A proline in a surface loop of the ribonuclease VapC is the most distinctive residue of the site considered here, and several side chains of a 64-residue helical minibinder gather around it. All structures and binding effects described are computed predictions, not measurements.

Target sequence: MIVLDTSALLDFLIGRPQKPRLLSRIAEDADLHAPHLIDVEALHALGRLVRTGVVSPERAAEARADAGSLTITRYPLGAMADRVWALRDNLSAYGASFVALAEALAAPLVTCDRRLARVSRHYVDVEAF

Starting binder sequence: SERLENIVKLISDPDFTSKLDELVDSGASNEEMVAVLKEFKEEFSKTYPIIGEIIQGMIDELQQ

Co-folded model of the target and the binder:
Amino acid sequence: MIVLDTSALLDFLIGRPQKPRLLSRIAEDADLHAPHLIDVEALHALGRLVRTGVVSPERAAEARADAGSLTITRYPLGAMADRVWALRDNLSAYGASFVALAEALAAPLVTCDRRLARVSRHYVDVEAF
Amino acid sequence: SERLENIVKLISDPDFTSKLDELVDSGASNEEMVAVLKEFKEEFSKTYPIIGEIIQGMIDELQQ
Repeated sequence: MIVLDTSALLDFLIGRPQKPRLLSRIAEDADLHAPHLIDVEALHALGRLVRTGVVSPERAAEARADAGSLTITRYPLGAMADRVWALRDNLSAYGASFVALAEALAAPLVTCDRRLARVSRHYVDVEAF
Repeated sequence: SERLENIVKLISDPDFTSKLDELVDSGASNEEMVAVLKEFKEEFSKTYPIIGEIIQGMIDELQQ
């Protein structure tokens, strides 16, 4: 069981050859969890990668199709709102949503975001890639 | 999906994952990674054309 953040989801879907341990970590764990807002942020972040030329439109289309096939248990923000608010001095509402979920599930947070990882380690077990 | 199954098959291949780990740990350039990926693409494409396409996607990303 892991909580997957947007950065790790995108790097897995793109299949970044620079992060083979991330790819294996996600592929071996069938029990993936995230807040619903991962879907909106993933589209926003992927769109930015296409506009800046980092990812081709064709690669992005493949990543979106693969995201549709990937089973992720999703959670509404309302279930975590009080904890997200309590974390506001140290984390954005987005980052706090992932941390609050990881706390609630007693599961590690898997991320490629080094700034999120550094702060989140104060609250939960973090696997940074 | 068939594509996800083939991604898992690729990253479960110990030669592929071990070689990529080696390249990452050594600080290999994009050109060095592309050269190795082309070798794997040729080998996998003999049996698994979809894996060959997945590897081509990795190559294309490294060359942008």

Each mutant is made from the baseline, the best design so far, and replaces it only if predicted to bind better.

## G57->A

After G57->A in the binder's fourth helix, predicted affinity is lower. The glycine only grazes target R59, and the alanine mutant cannot be placed reliably on the target. There may be little room for a side chain here.

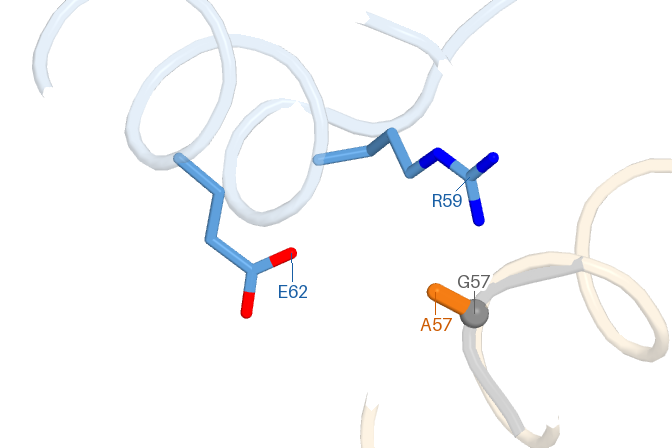
G57->A overlaid on the baseline pose near target R59 and E62, with the old side chain gray, the new one orange and target residues blue. Each close-up shows one of several predicted models, with close polar atoms joined by dashes; only those that persist from model to model count as bonds in the text.

## T17->R

The predicted outcome of T17->R in the second helix is an improvement. Threonine scarcely reaches target S24, whereas arginine forms a salt bridge with target E28, suggesting that length and positive charge suit this spot. Binder S1 also gains a hydrogen bond to target S69, and binder I11 a contact with S24. The mutant becomes the baseline.

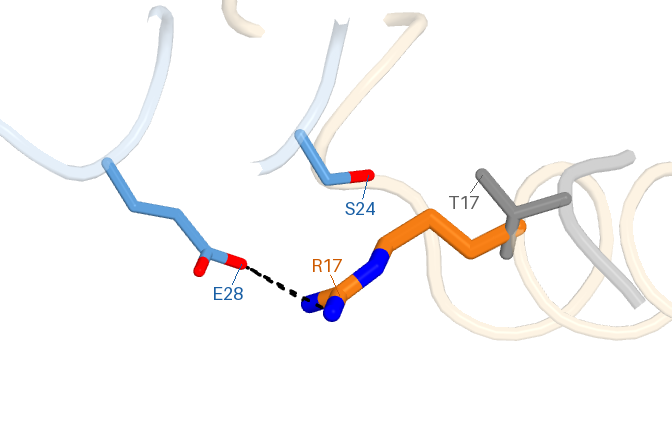
T17->R with target S24 and E28.

## L4->T

Introducing L4->T in the first helix is expected to lower binding. Leucine rests against target S69 and L70, while the threonine mutant has no dependable docked position. A short, polar side chain probably covers this patch poorly.

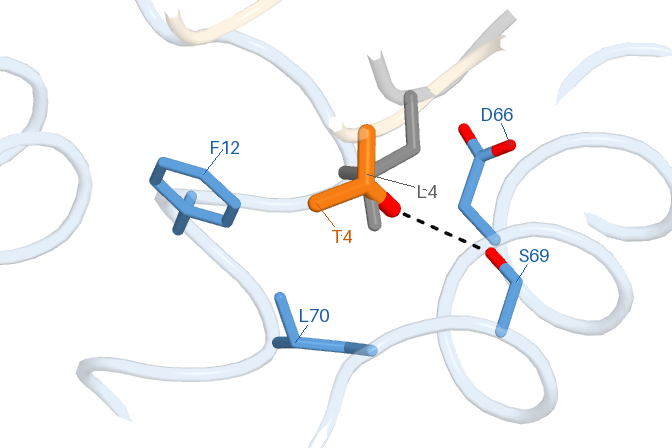
L4->T with target F12, D66, S69 and L70.

## R17->D

After R17->D, predicted affinity is much lower. Arginine pairs with target E28; with aspartate, the placement of the binder becomes uncertain. Repulsion between the two acidic side chains is a likely cause.

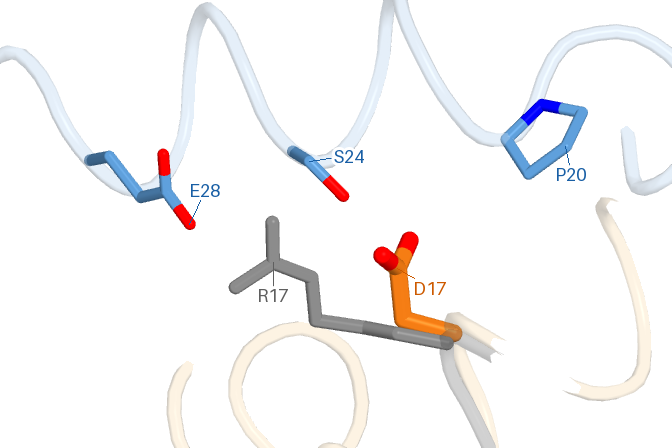
R17->D overlaid on the baseline pose near target P20, S24 and E28.

## I11->V

For I11->V in the first helix, the computed result is better engagement of the target. Isoleucine contacts target L23, S24 and A27, but valine keeps only L23, while binder R17 now settles against S24. The smaller hydrophobic residue may let the helices seat more comfortably. V11 is carried forward.

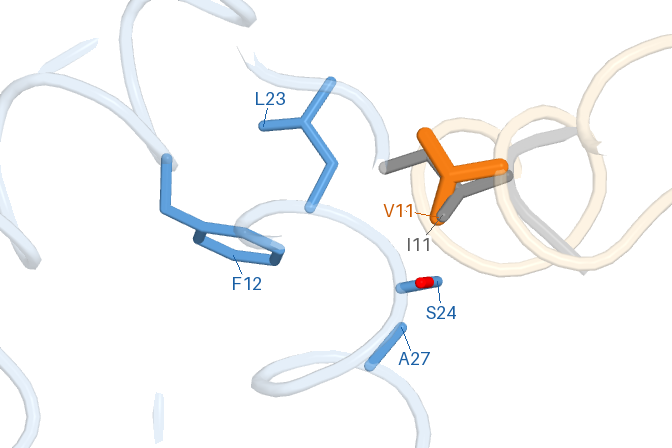
I11->V with target F12, L23, S24 and A27.

## L62->D

Introducing L62->D in the fourth helix is predicted to weaken binding sharply. Leucine lies against target P17, the loop proline, and its neighbour Q18. The mutant yields no trustworthy complex, plausibly because a carboxylate pays heavily for giving up water beside a nonpolar ring.

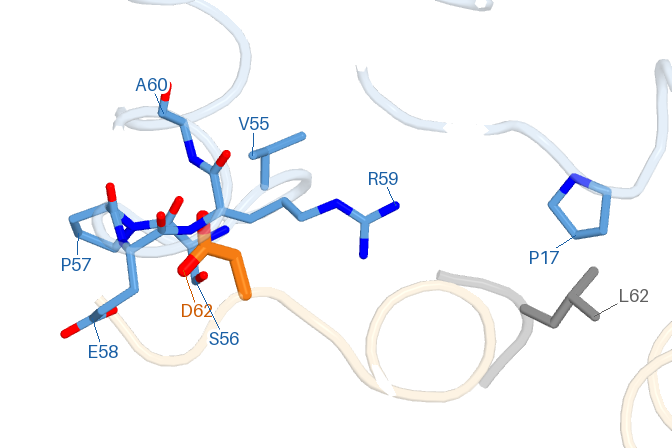
L62->D overlaid on the baseline pose near target P17 and V55 through A60.

## M58->H

After M58->H, also in the fourth helix, modelled affinity is far lower. Methionine fits against target G15 and P17, and the histidine mutant cannot be docked with confidence. A rigid, polar ring presumably cannot follow the loop as a flexible, nonpolar chain does.

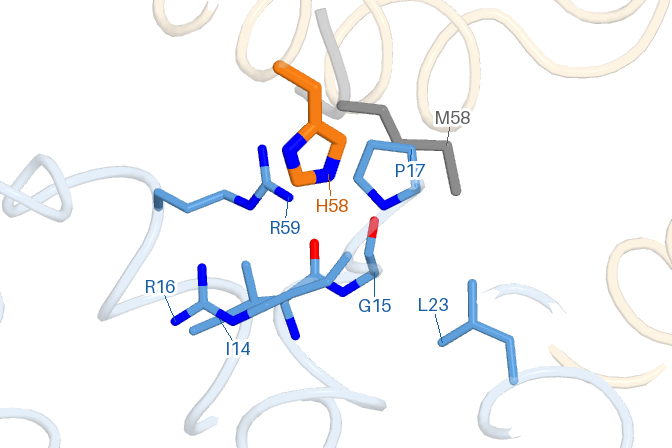
M58->H overlaid on the baseline pose near target I14 through P17, L23 and R59.

## R17->K

The predicted outcome of R17->K is essentially no change. Lysine retains the contact with target S24 but lacks the salt bridge to E28, and binder E61 gains packing against target R16. The bridge itself thus seems dispensable when a long, positive side chain remains. The baseline keeps arginine.

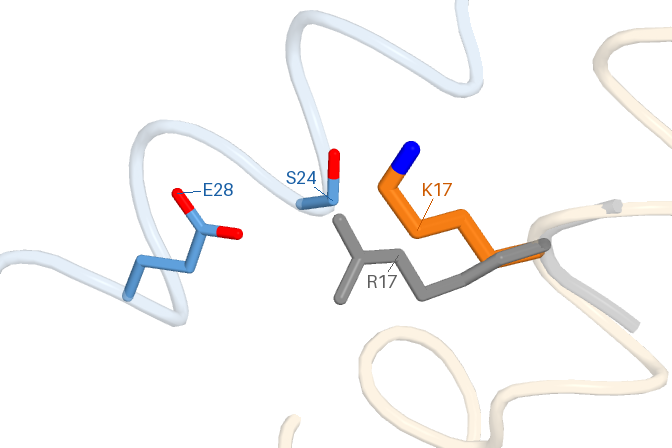
R17->K with target S24 and E28.

## R17->A

Introducing R17->A is expected to reduce binding. Alanine loses the bridge to target E28 and hardly reaches S24, and a new salt bridge between binder D21 and target R21 does not compensate. Together, the variants suggest that this baseline benefits from reach and positive charge at binder position 17.

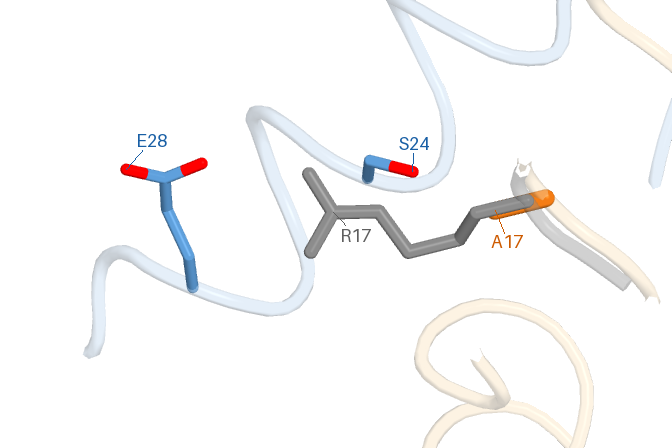
R17->A with target S24 and E28.

## E61->M

After E61->M in the fourth helix, predicted affinity is higher. Glutamate makes a salt bridge with target R16 and a hydrogen bond to Q18; methionine trades these for packing against target I14. Binder L20 and L37 also lose contact with target P17. Nonpolar contact at I14 apparently outweighs these losses, and M61 joins the baseline.

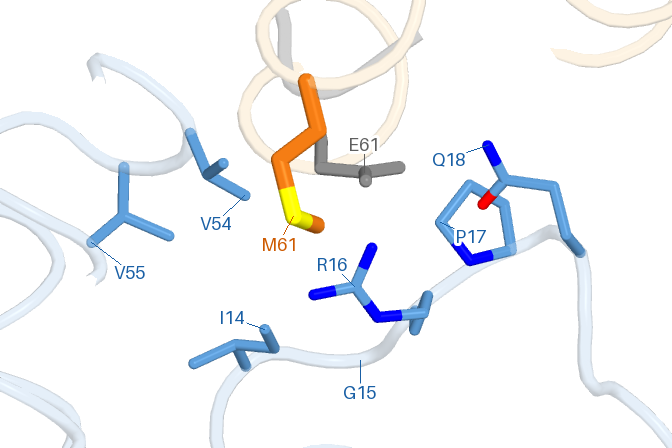
E61->M with target I14 through Q18, V54 and V55.

## Q64->Y

The modelled outcome of Q64->Y, at the binder's C terminus, is a loss of engagement. Glutamine only brushes target G53 and V54, whereas tyrosine presses against both. The added contact does not explain the decline.

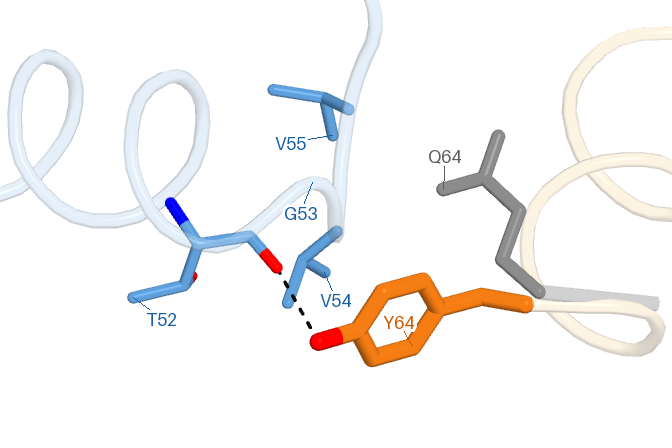
Q64->Y with target T52 through V55.

## G57->L

Introducing G57->L is predicted to lower binding. Leucine packs against target R59, which glycine only skims, yet it fares worse, as alanine did. Both results fit the idea that a side chain here hinders close approach of the helix.

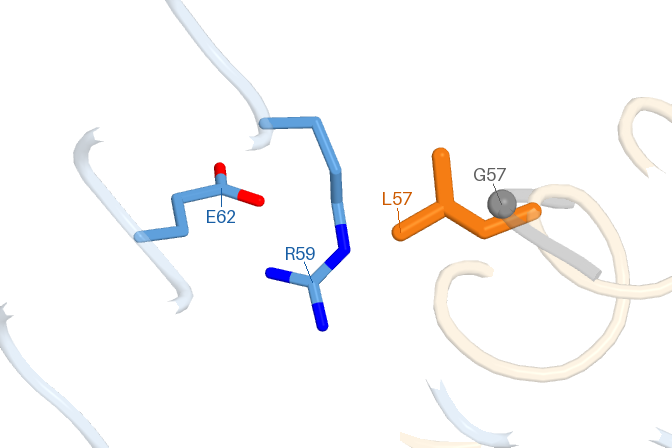
G57->L with target R59 and E62.

## L62->N

After L62->N, computed affinity is lower. Asparagine replaces leucine's packing on target P17 and Q18 with a hydrogen bond to Q18, while binder L20 and L37 regain contact with P17. As with aspartate, a polar group seems a poor substitute for hydrophobic cover of the proline.

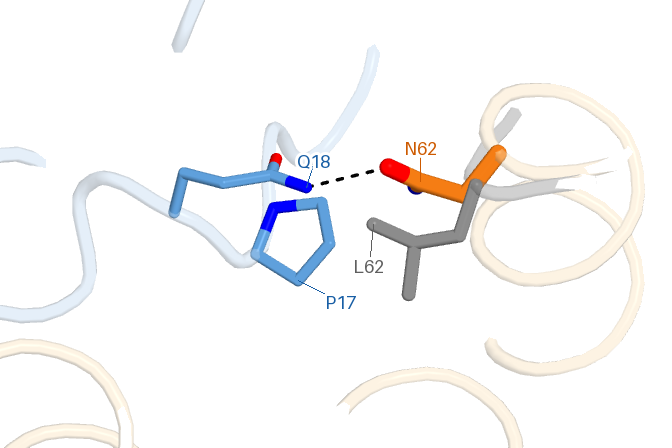
L62->N with target P17 and Q18.

## V11->S

The predicted outcome of V11->S is a large loss. Serine still touches target L23, as valine does, and binder L20 gains contact with target P17, so the contacts alone do not explain it. A hydroxyl may be unwelcome against leucine, which would make valine a compromise between polar serine and bulkier isoleucine.

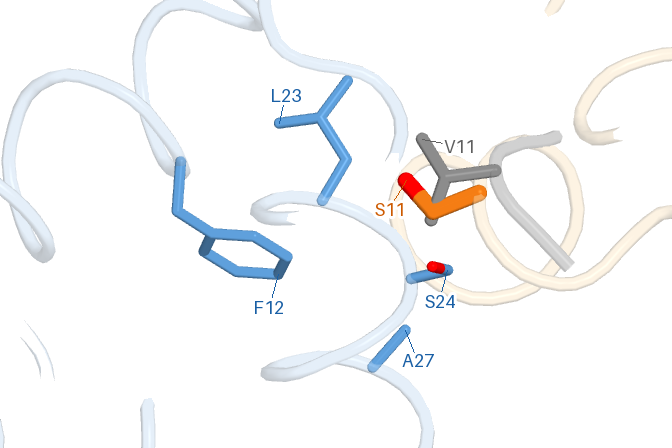
V11->S with target F12, L23, S24 and A27.

## V24->F

Introducing V24->F in the second helix is expected to weaken binding. Valine contacts both target Q18 and P20, but phenylalanine keeps only P20. The ring is probably too large to nestle between them.

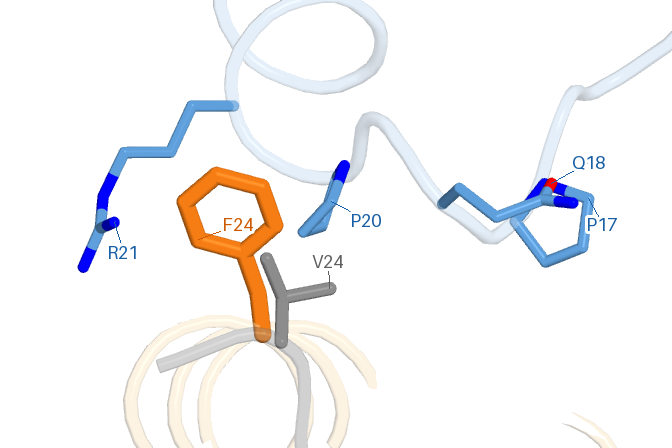
V24->F with target P17, Q18, P20 and R21.

## D21->F

After D21->F, one helical turn away, predicted affinity is higher. Aspartate lies against target R21, and phenylalanine covers both R21 and P20. An aromatic face suits proline and arginine side chains, which may explain the gain even though binder R17 loses its contacts with target S24 and E28. F21 is carried forward.

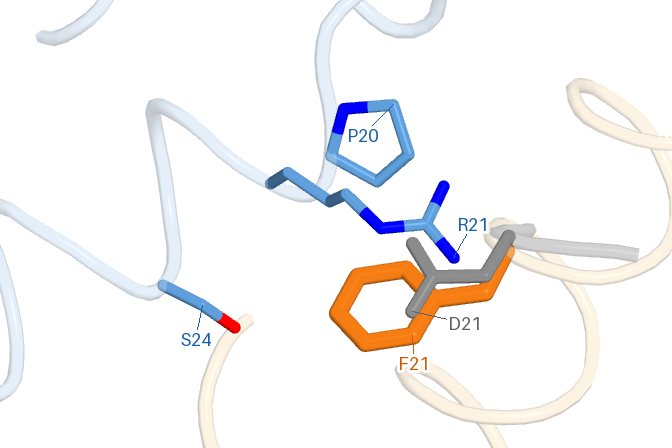
D21->F with target P20, R21 and S24.

## M61->L

The computed outcome of M61->L is an improvement. In this baseline methionine touches target I14, R16 and P17. Leucine keeps I14 and P17, and binder L37 returns to P17. A compact, branched side chain appears to fit this hydrophobic spot better, and L61 enters the baseline.

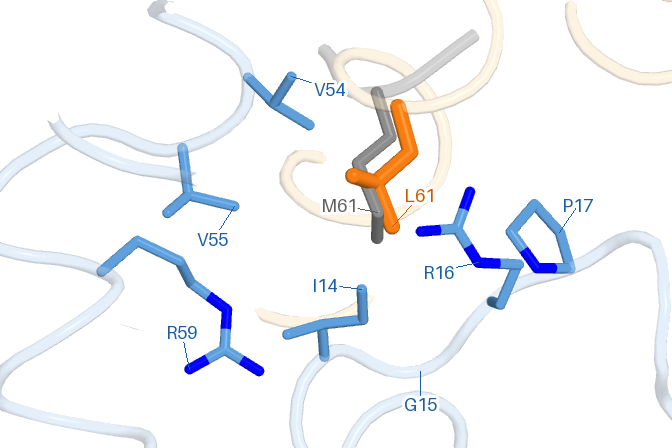
M61->L with target I14 through P17, V54, V55 and R59.

## L61->Y

Introducing L61->Y is predicted to lower binding. Tyrosine keeps target I14 but exchanges P17 for packing and a hydrogen bond with R16. Binder L20 gains contact with P17, while binder L4 leaves target F12 and binder Q64 loses a hydrogen bond to the backbone of target V54. The bulky ring may shift the whole binder.

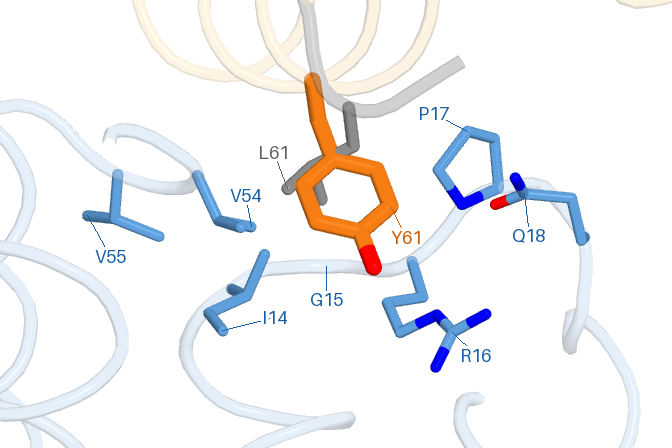
L61->Y with target I14 through Q18, V54 and V55.

## The resulting design

The best design carries I11->V/T17->R/D21->F/E61->L. It is predicted to bind far better than the starting design, with a confidently modelled interface.

Final binder sequence: SERLENIVKLVSDPDFRSKLFELVDSGASNEEMVAVLKEFKEEFSKTYPIIGEIIQGMIDLLQQ

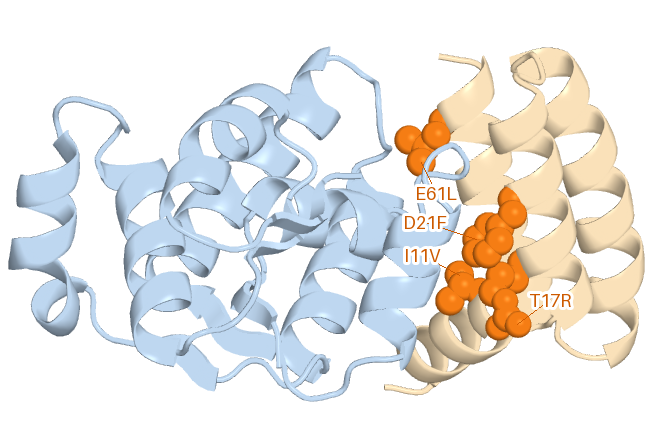
The final complex, with the target pale blue, the binder pale orange and side chains that differ from the start as orange spheres.

The predictions favor a hydrophobic enclosure around target P17, built from binder M33, L37, M58, L61 and L62, with L61 also reaching target I14. Beside it, they favor an aromatic residue at binder position 21, over target P20 and R21, and a compact valine at 24. In the first helix they prefer leucine at 4, against target F12, S69 and L70, and valine at 11, against target L23.

Charged residues supplement this packing: binder R3 pairs with target E62 and D66, and binder D25 with target R21, though neither is varied here. A long, basic residue is favored at binder position 17, but its contacts disappear once F21 is present, so its final contribution is uncertain.

On the binder, the predictions disfavor polar replacements at 4, 11, 58 and 62, an acid at 17, bulky rings at 24, 61 and 64, and alanine or leucine in place of G57. Overall they favor nonpolar side chains sized to fit the target's surface over extra bulk or an added hydrogen bond.